Fitting a nanobody to an IDEAL domain protein

How do you cover a surface that is partly greasy and partly polar? Our target, an IDEAL domain-containing protein from Bacillaceae, presents strands bearing valine, leucine, tryptophan and tyrosine alongside asparagine and glutamate, with a helix and a loop nearby. Burying the hydrophobic groups is generally favorable, but stripping water from their polar neighbors has a price.

The target sequence: MYKNGFARSQMARSMSRETFLKYVATTIERQLQEWNASYAVVVLKLTDYHVWVNGTEEYYELSVAVDELEQLQKSSPYALDRHIWRLLQNQGLSIEKGYGDYIEFVMQ

The starting nanobody: QLQLVESGGGLVQAGGSMRLSCAASGSIAHDIMGWHRQAPGKQRELVAAILGDKIAYDDSVKGRFTISRDNTKNTVYLQMNSLKVEDTAVYYCARIQTATSPENYWGQGTQVTVSS

Folding the sequences together gives this model.
């Protein structure tokens, strides 16, 4: 996990918005799997981007409009991560201590 | 290896209805399943997806198409109503990629042709 967001900033600048969202979704899935290995995260490209999070007994869904994704991708290194984590937290997902510094950087 | 076989396509008049079926060779109860379509000269696009009781549709088909599944038959369906000429495409059933399943599994596709 990148400590100061430099590499994440380079990814955000170089990746398409879809590729960047998939990268962030994979990062979130890895973190969820540290807490419960059954978690899976999927990105569905429809009119808006849909993100589905599936665990053993719980399910979360959210959407991100194209222009919202573009804004988040340009904002700060972990803005998209934070946005998704906040939406999951608002639906009742417990955020615990994570891998390395990731949760600390994202949720500040 | 999961195998997916689509059926139910054919020729239909605009305004008509058609039901597609996707038979899976094993359990799909915990998988994210979807229907995609590819019109001539276009890229394959997601039309509908289902995970358990959660469903999403592309805006172009919302209100006209219904995705469903029968887990006892390992089968996914796509009910298509109020068909339009622009719905003409090869329709593919897929298990949709996640981080733990990094590649989609595709069926062979079934042709749907909507005539005016």
């Amino acid at each position: 996990m990148y400590k100061n967001g430099f590499a994440r900033s380079q990814m955000a600048r170089s990746m398409s918005r879809e590729t960047f969202l998939k990268y962030v979704a994979t990062t979130i899935e890895r973190q969820l799997q540290e807490w419960n290995a059954s978690y899976a995260v999927v990105v569905l490209k429809l009119t808006d981007y849909h993100v589905w999070v599936n665990g053993t007994e719980e399910y979360y869904e959210l959407s991100v409009a194209v222009d919202e994704l573009e804004q988040l991708q340009k904002s700060s290194p972990y803005a998209l991560d934070r946005h998704i984590w906040r939406l999951l937290q608002n639906q009742g997902l417990s955020i615990e201590k994570g891998y390395g510094d990731y949760i600390e950087f994202v949720m500040q | 290896q999961l195998q997916l076989v689509e059926s139910g396509g054919g020729l239909v008049q605009a305004g008509g209805s058609m039901r597609l079926s996707c038979a899976a060779s094993g359990s799909i109860a915990h998988d994210i399943m979807g229907w995609h379509r590819q019109a001539p000269g276009k890229q394959r696009e997601l039309v509908a997806a289902i995970l358990g009781d959660k469903i999403a549709y592309d805006d172009s088909v919302k209100g006209r198409f219904t995705i469903s599944r029968d887990n006892t038959k390992n089968t996914v369906y796509l009910q298509m109503n109020s068909l339009k000429v622009e719905d003409t495409a090869v329709y593919y059933c897929a298990r949709i990629q996640t981080a733990t399943s990094p590649e989609n599994y595709w069926g062979q596709g079934t042709q749907v042709t909507v005539s005016s």

All structures and binding outcomes here are computed, not measured. Each trial alters the running best, initially the starting nanobody, and its changes carry forward only if the variant is superior by the score. Numbering is sequential along each chain, and residues belong to the nanobody unless marked as the target's.

Trial 1. What do I50L in CDR2 and I96D in CDR3 do?

Prediction: The pair is harmful. Position 50 grazes target W52 either way, but I96 rests against target L44, whereas D96 finds no lasting partner. Trading that hydrophobic contact for a charge is the likelier cause.

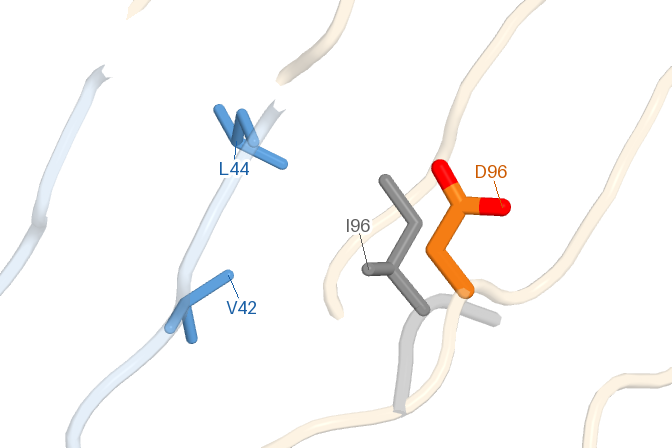
I96D beside target V42 and L44, with the old side chain gray, the new one orange and target residues blue. Dashes in these pictures mark polar contacts in a single prediction; the description keeps to bonds found in a majority of the models.

Trial 2. How does I32D in CDR1 fare alongside I96V?

Prediction: This variant is inferior by the score. I32 and I96 sit against target V42 and L44 respectively, and their replacements only brush these residues. A99 gains contacts, but A49, L51 and T98 lose some. The shorter side chains seem to loosen the fit along the strands.

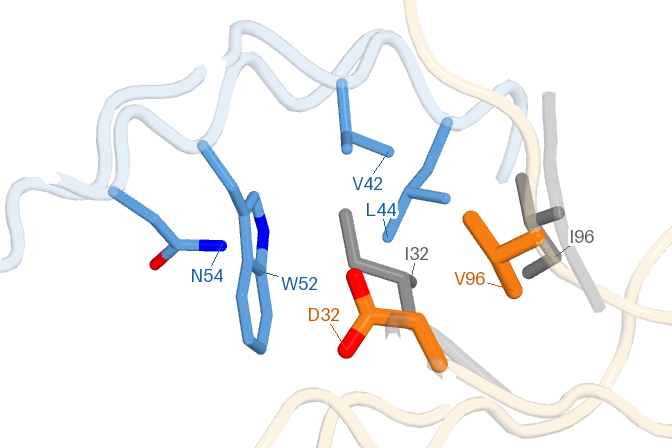
I96V and I32D with target V42, L44, W52 and N54.

Trial 3. What about D58R in CDR2 with A99G in CDR3?

Prediction: Together they are harmless, with no real gain. D58 skims the target's loop, while R58 lies against target L46 and hydrogen-bonds to the backbone of target K45. G99 exchanges alanine's contact with target E29 for a backbone hydrogen bond to target V41, and T98 leaves target V42. Gains and losses may cancel.

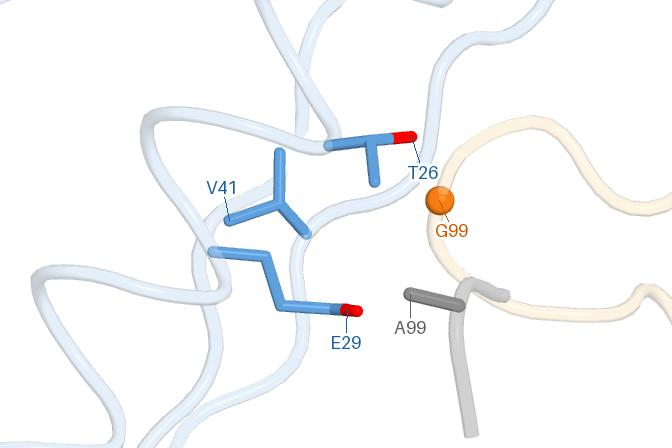
A99G near target T26, E29 and V41.

Trial 4. What happens with I55P in CDR2 and A99N?

Prediction: The score is essentially unchanged. Proline, like isoleucine, hardly reaches target W52, and N99 only grazes target E29, where alanine nestles. Hydrogen bonds to target T47 rearrange, and A49 slips off target L44. Both changed positions appear to have some latitude.

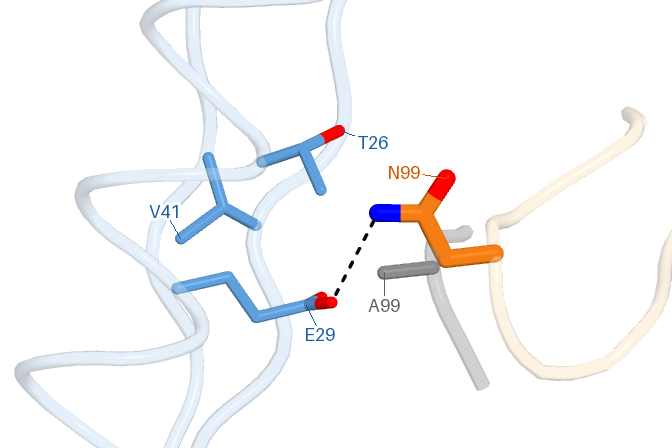
A99N alongside target T26, E29 and V41.

Trial 5. How do two aromatics in CDR2, A49W and K54F, affect the design?

Prediction: They are very harmful. In the running best, A49 meets target L44 and K54 meets target Y59. The variant cannot be placed reliably, so its contacts are unknown. Tryptophan may be too large for alanine's space, though K54F could contribute.

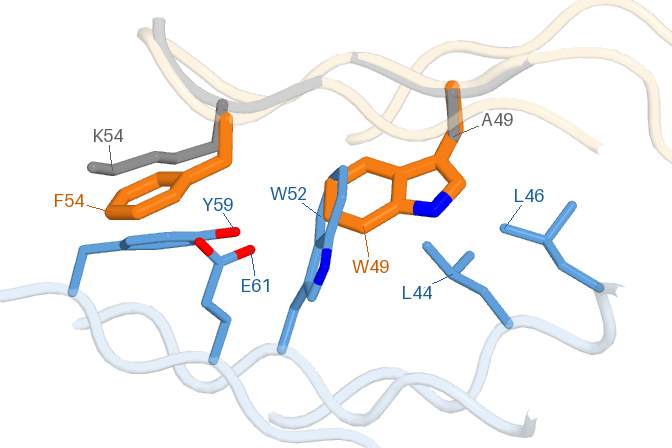
K54F and A49W laid onto the earlier pose, near target L44, W52 and Y59.

Trial 6. What comes of A49V with D58N?

Prediction: The variant is about level with the running best. V49 keeps alanine's contact with target L44 and also reaches target W52, while N58 settles more closely than aspartate against target L46. Valine evidently fits, although the added contacts bring no clear advantage.

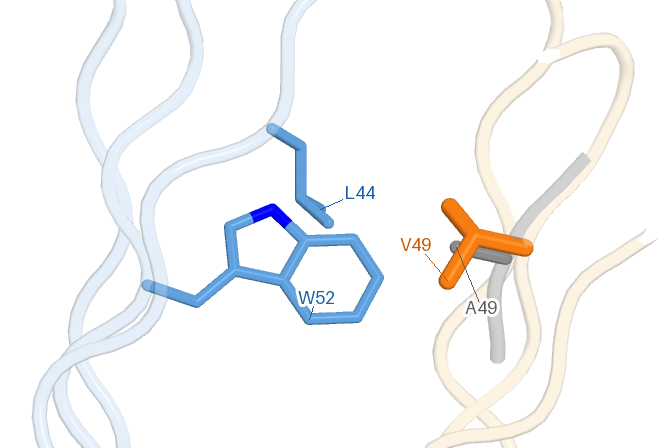
A49V with target L44 and W52.

Trial 7. What if A49W is paired with A99Y?

Prediction: The result is far inferior by the score. Large rings replace the methyl groups touching target L44 and E29, and no dependable binding arrangement emerges. A49W has now fared badly with different partners, which casts suspicion on it.

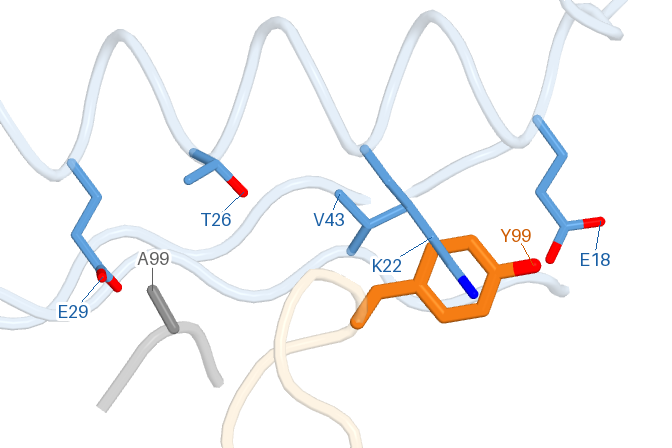
A99Y laid onto the earlier pose, near target K22, T26 and E29.

Trial 8. Where do A56Y in CDR2 and I96H lead?

Prediction: These changes do great harm. A56 normally sits against target W52 and I96 against target L44, but the variant's placement is uncertain. Tyrosine might crowd the tryptophan, and polar histidine might be a poor partner for the leucine.

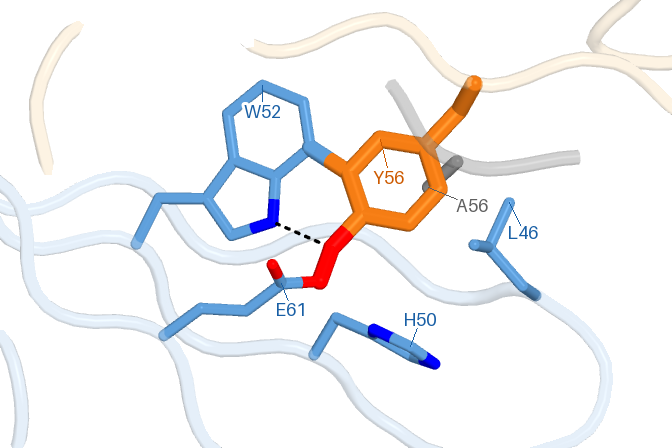
A56Y among target L46, H50, W52 and E61.

Trial 9. What is the effect of A49D and L51V, both in CDR2?

Prediction: By the score, the design is much inferior. No trustworthy complex is modelled. Aspartate would put a charge where alanine meets hydrophobic target L44, while valine may lack leucine's reach toward target W52 and N54.

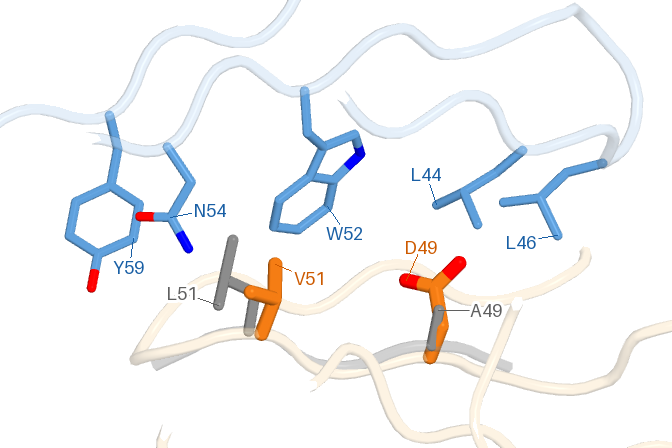
L51V and A49D with target L44, W52 and N54.

Trial 10. How does A49L do with T100M in CDR3?

Prediction: The combination is strongly harmful. Before the change, A49 touches target L44 and T100 only skirts target E29 and Q33. Afterward, the nanobody has no convincing placement. Leucine suits a greasy neighbor chemically, so if position 49 is responsible, size is the probable issue.

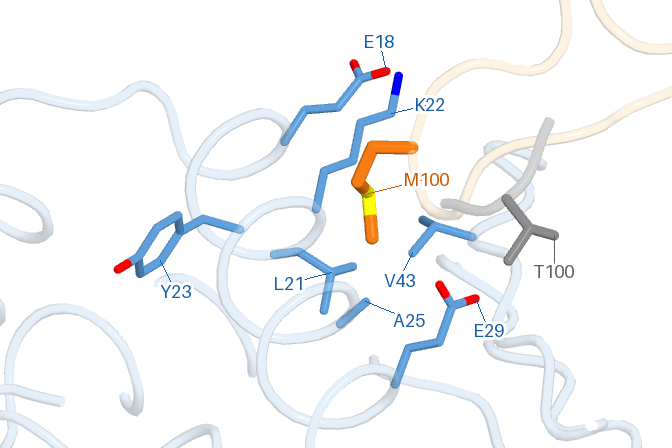
T100M laid onto the earlier pose, near target K22, A25 and E29.

Trial 11. What follows from A49Y and I50R?

Prediction: This pair is markedly inferior by the score. It replaces the alanine against target L44 and an isoleucine that brushes target W52, leaving no reliable contacts to inspect. Crowding at 49 is again plausible, although arginine could also disturb CDR2.

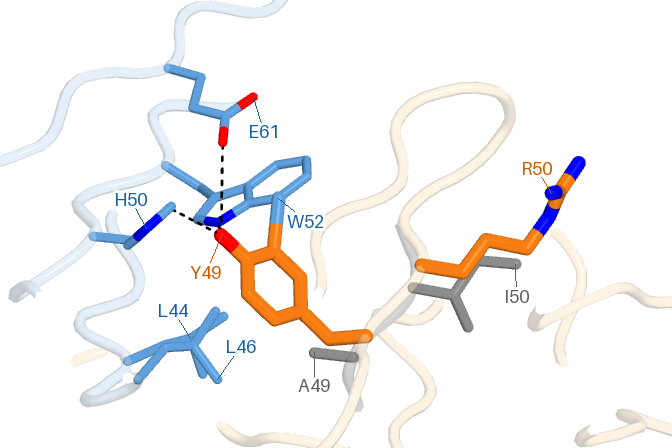
A49Y and I50R near target L44, L46 and W52.

Trial 12. And A49M together with A99H?

Prediction: The harm is large. The original alanines touch target L44 and E29, but where their replacements would sit is unclear. Since position 99 accepts glycine and asparagine, the simpler reading is that even flexible methionine is too big at 49.

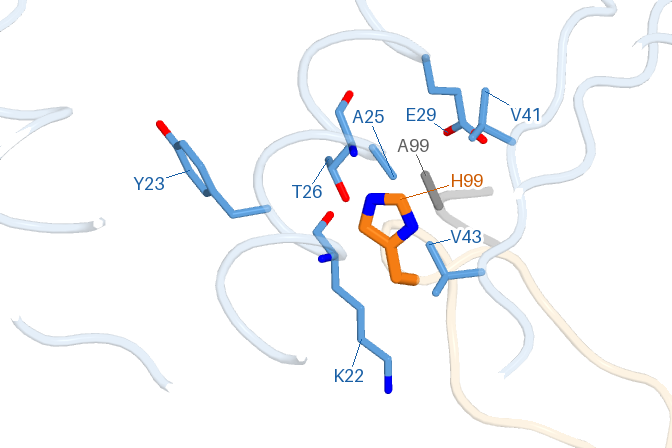
A99H laid onto the earlier pose, near target T26, E29 and V41.

Trial 13. What do L51F and D53P do in CDR2?

Prediction: They are helpful, and this variant becomes the running best. F51 keeps leucine's contacts with target W52 and N54 and adds target Y59. P53 also leans on that tyrosine, whereas D53 has no stable partner. Elsewhere, hydrogen bonds to target T47 form and CDR3 contacts shift. Covering the tyrosine ring plausibly helps, though neither change can claim sole credit.

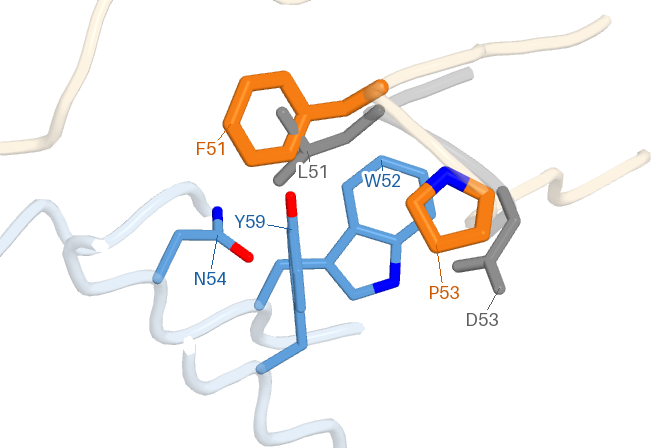
L51F and D53P with target W52, N54 and Y59.

Trial 14. How does this design respond to F51I and A56S?

Prediction: The variant is inferior by the score. I51 touches the same residues as phenylalanine, and S56 stays against target W52 while adding hydrogen bonds to target H50, W52 and E61. A99 loses contacts with target A25 and T26. Perhaps the new bonds fail to repay the cost of burying a hydroxyl, or branched isoleucine fits less snugly.

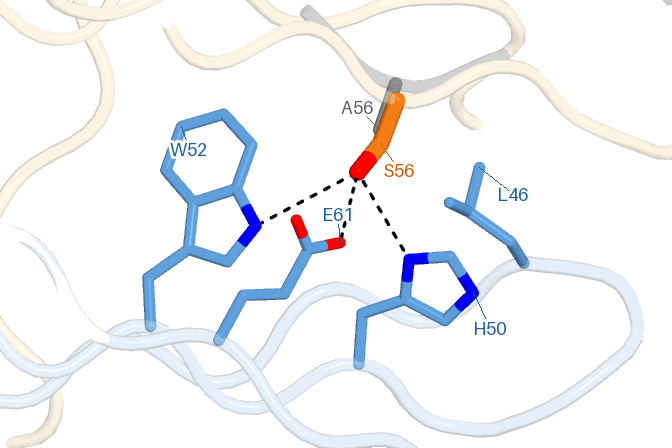
A56S among target L46, H50, W52 and E61.

Trial 15. What happens with F51M and D58N?

Prediction: The design is superior by the score, so both changes carry forward. M51 retains phenylalanine's partners and adds target V53, while H30 and I32 gain contacts with target N54, and I96 with target V42. N58 gives up aspartate's hydrogen bonds to target T47. Flexible methionine may let the nanobody settle against the strands, but its effect is not isolated.

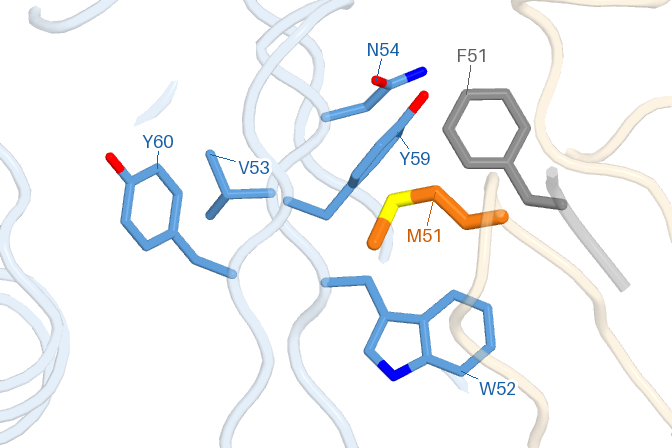
F51M beside target W52, V53, N54 and Y59.

Trial 16. What about I32T with K54L?

Prediction: The pair is helpful and joins the running best. T32 stays against target V42 and W52 but loses isoleucine's contact with target N54. Like lysine, L54 lies against target W52, Y59 and E61, though it cannot keep the salt bridge to the glutamate. Leucine may suit those aromatic neighbors well enough to offset that loss, but the contacts alone do not explain the gain.

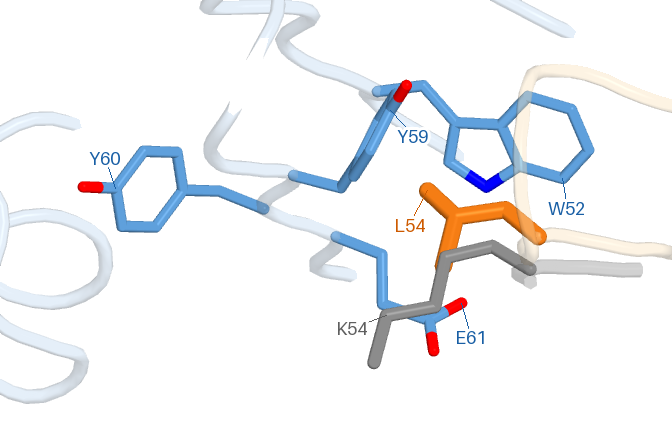
K54L with target W52, Y59 and E61.

Trial 17. How do H30N in CDR1 and E103L in CDR3 fare?

Prediction: They are harmless but offer no advantage, so the running best stands. Residue 30 hydrogen-bonds to target N54 through its backbone in both versions, which probably makes the side chain less important. Neither residue at 103 engages the target consistently.

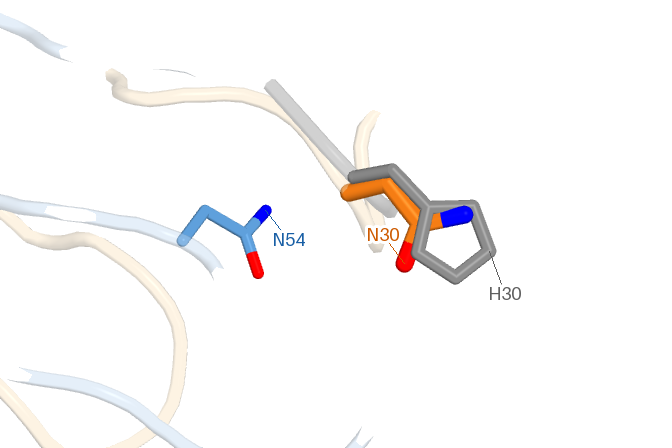
H30N next to target N54.

The overall best is the design from trial 16, carrying I32T, L51M, D53P, K54L and D58N. It is far superior to the start by the score, and its interface is modelled with confidence.

Its sequence: QLQLVESGGGLVQAGGSMRLSCAASGSIAHDTMGWHRQAPGKQRELVAAIMGPLIAYNDSVKGRFTISRDNTKNTVYLQMNSLKVEDTAVYYCARIQTATSPENYWGQGTQVTVSS

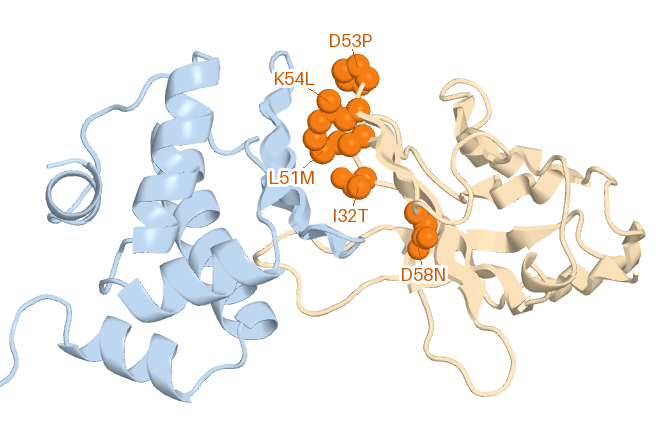
The final complex, with the target pale blue, the nanobody pale orange and side chains that differ from the start as orange spheres.

So what does this target want? The predictions favor a largely nonpolar CDR2 over target W52 and Y59, with methionine at 51, proline at 53, leucine at 54 and alanine at 56. Next to it, the nanobody's L46, A49 and I96 cover target L44, and an uncharged T32 meets target V42 and W52. Hydrogen bonds complete the interface: the H30 backbone to target N54, D59 to target T47, the A99 backbone to target T26 and V41, and T100 to target E29. Positions 30, 55, 58, 99 and 103 tolerate at least some substitution.

Although the changes all come in pairs, the clearest pattern in the predictions is to keep position 49 small and nonpolar, as alanine or valine, avoiding bulk or charge. More tentatively, they disfavor aspartate at 32, valine or isoleucine at 51, serine or tyrosine at 56, and shorter or polar replacements for I96. Overall, they favor well-fitted hydrophobic side chains on these strands over extra hydrogen bonds or salt bridges.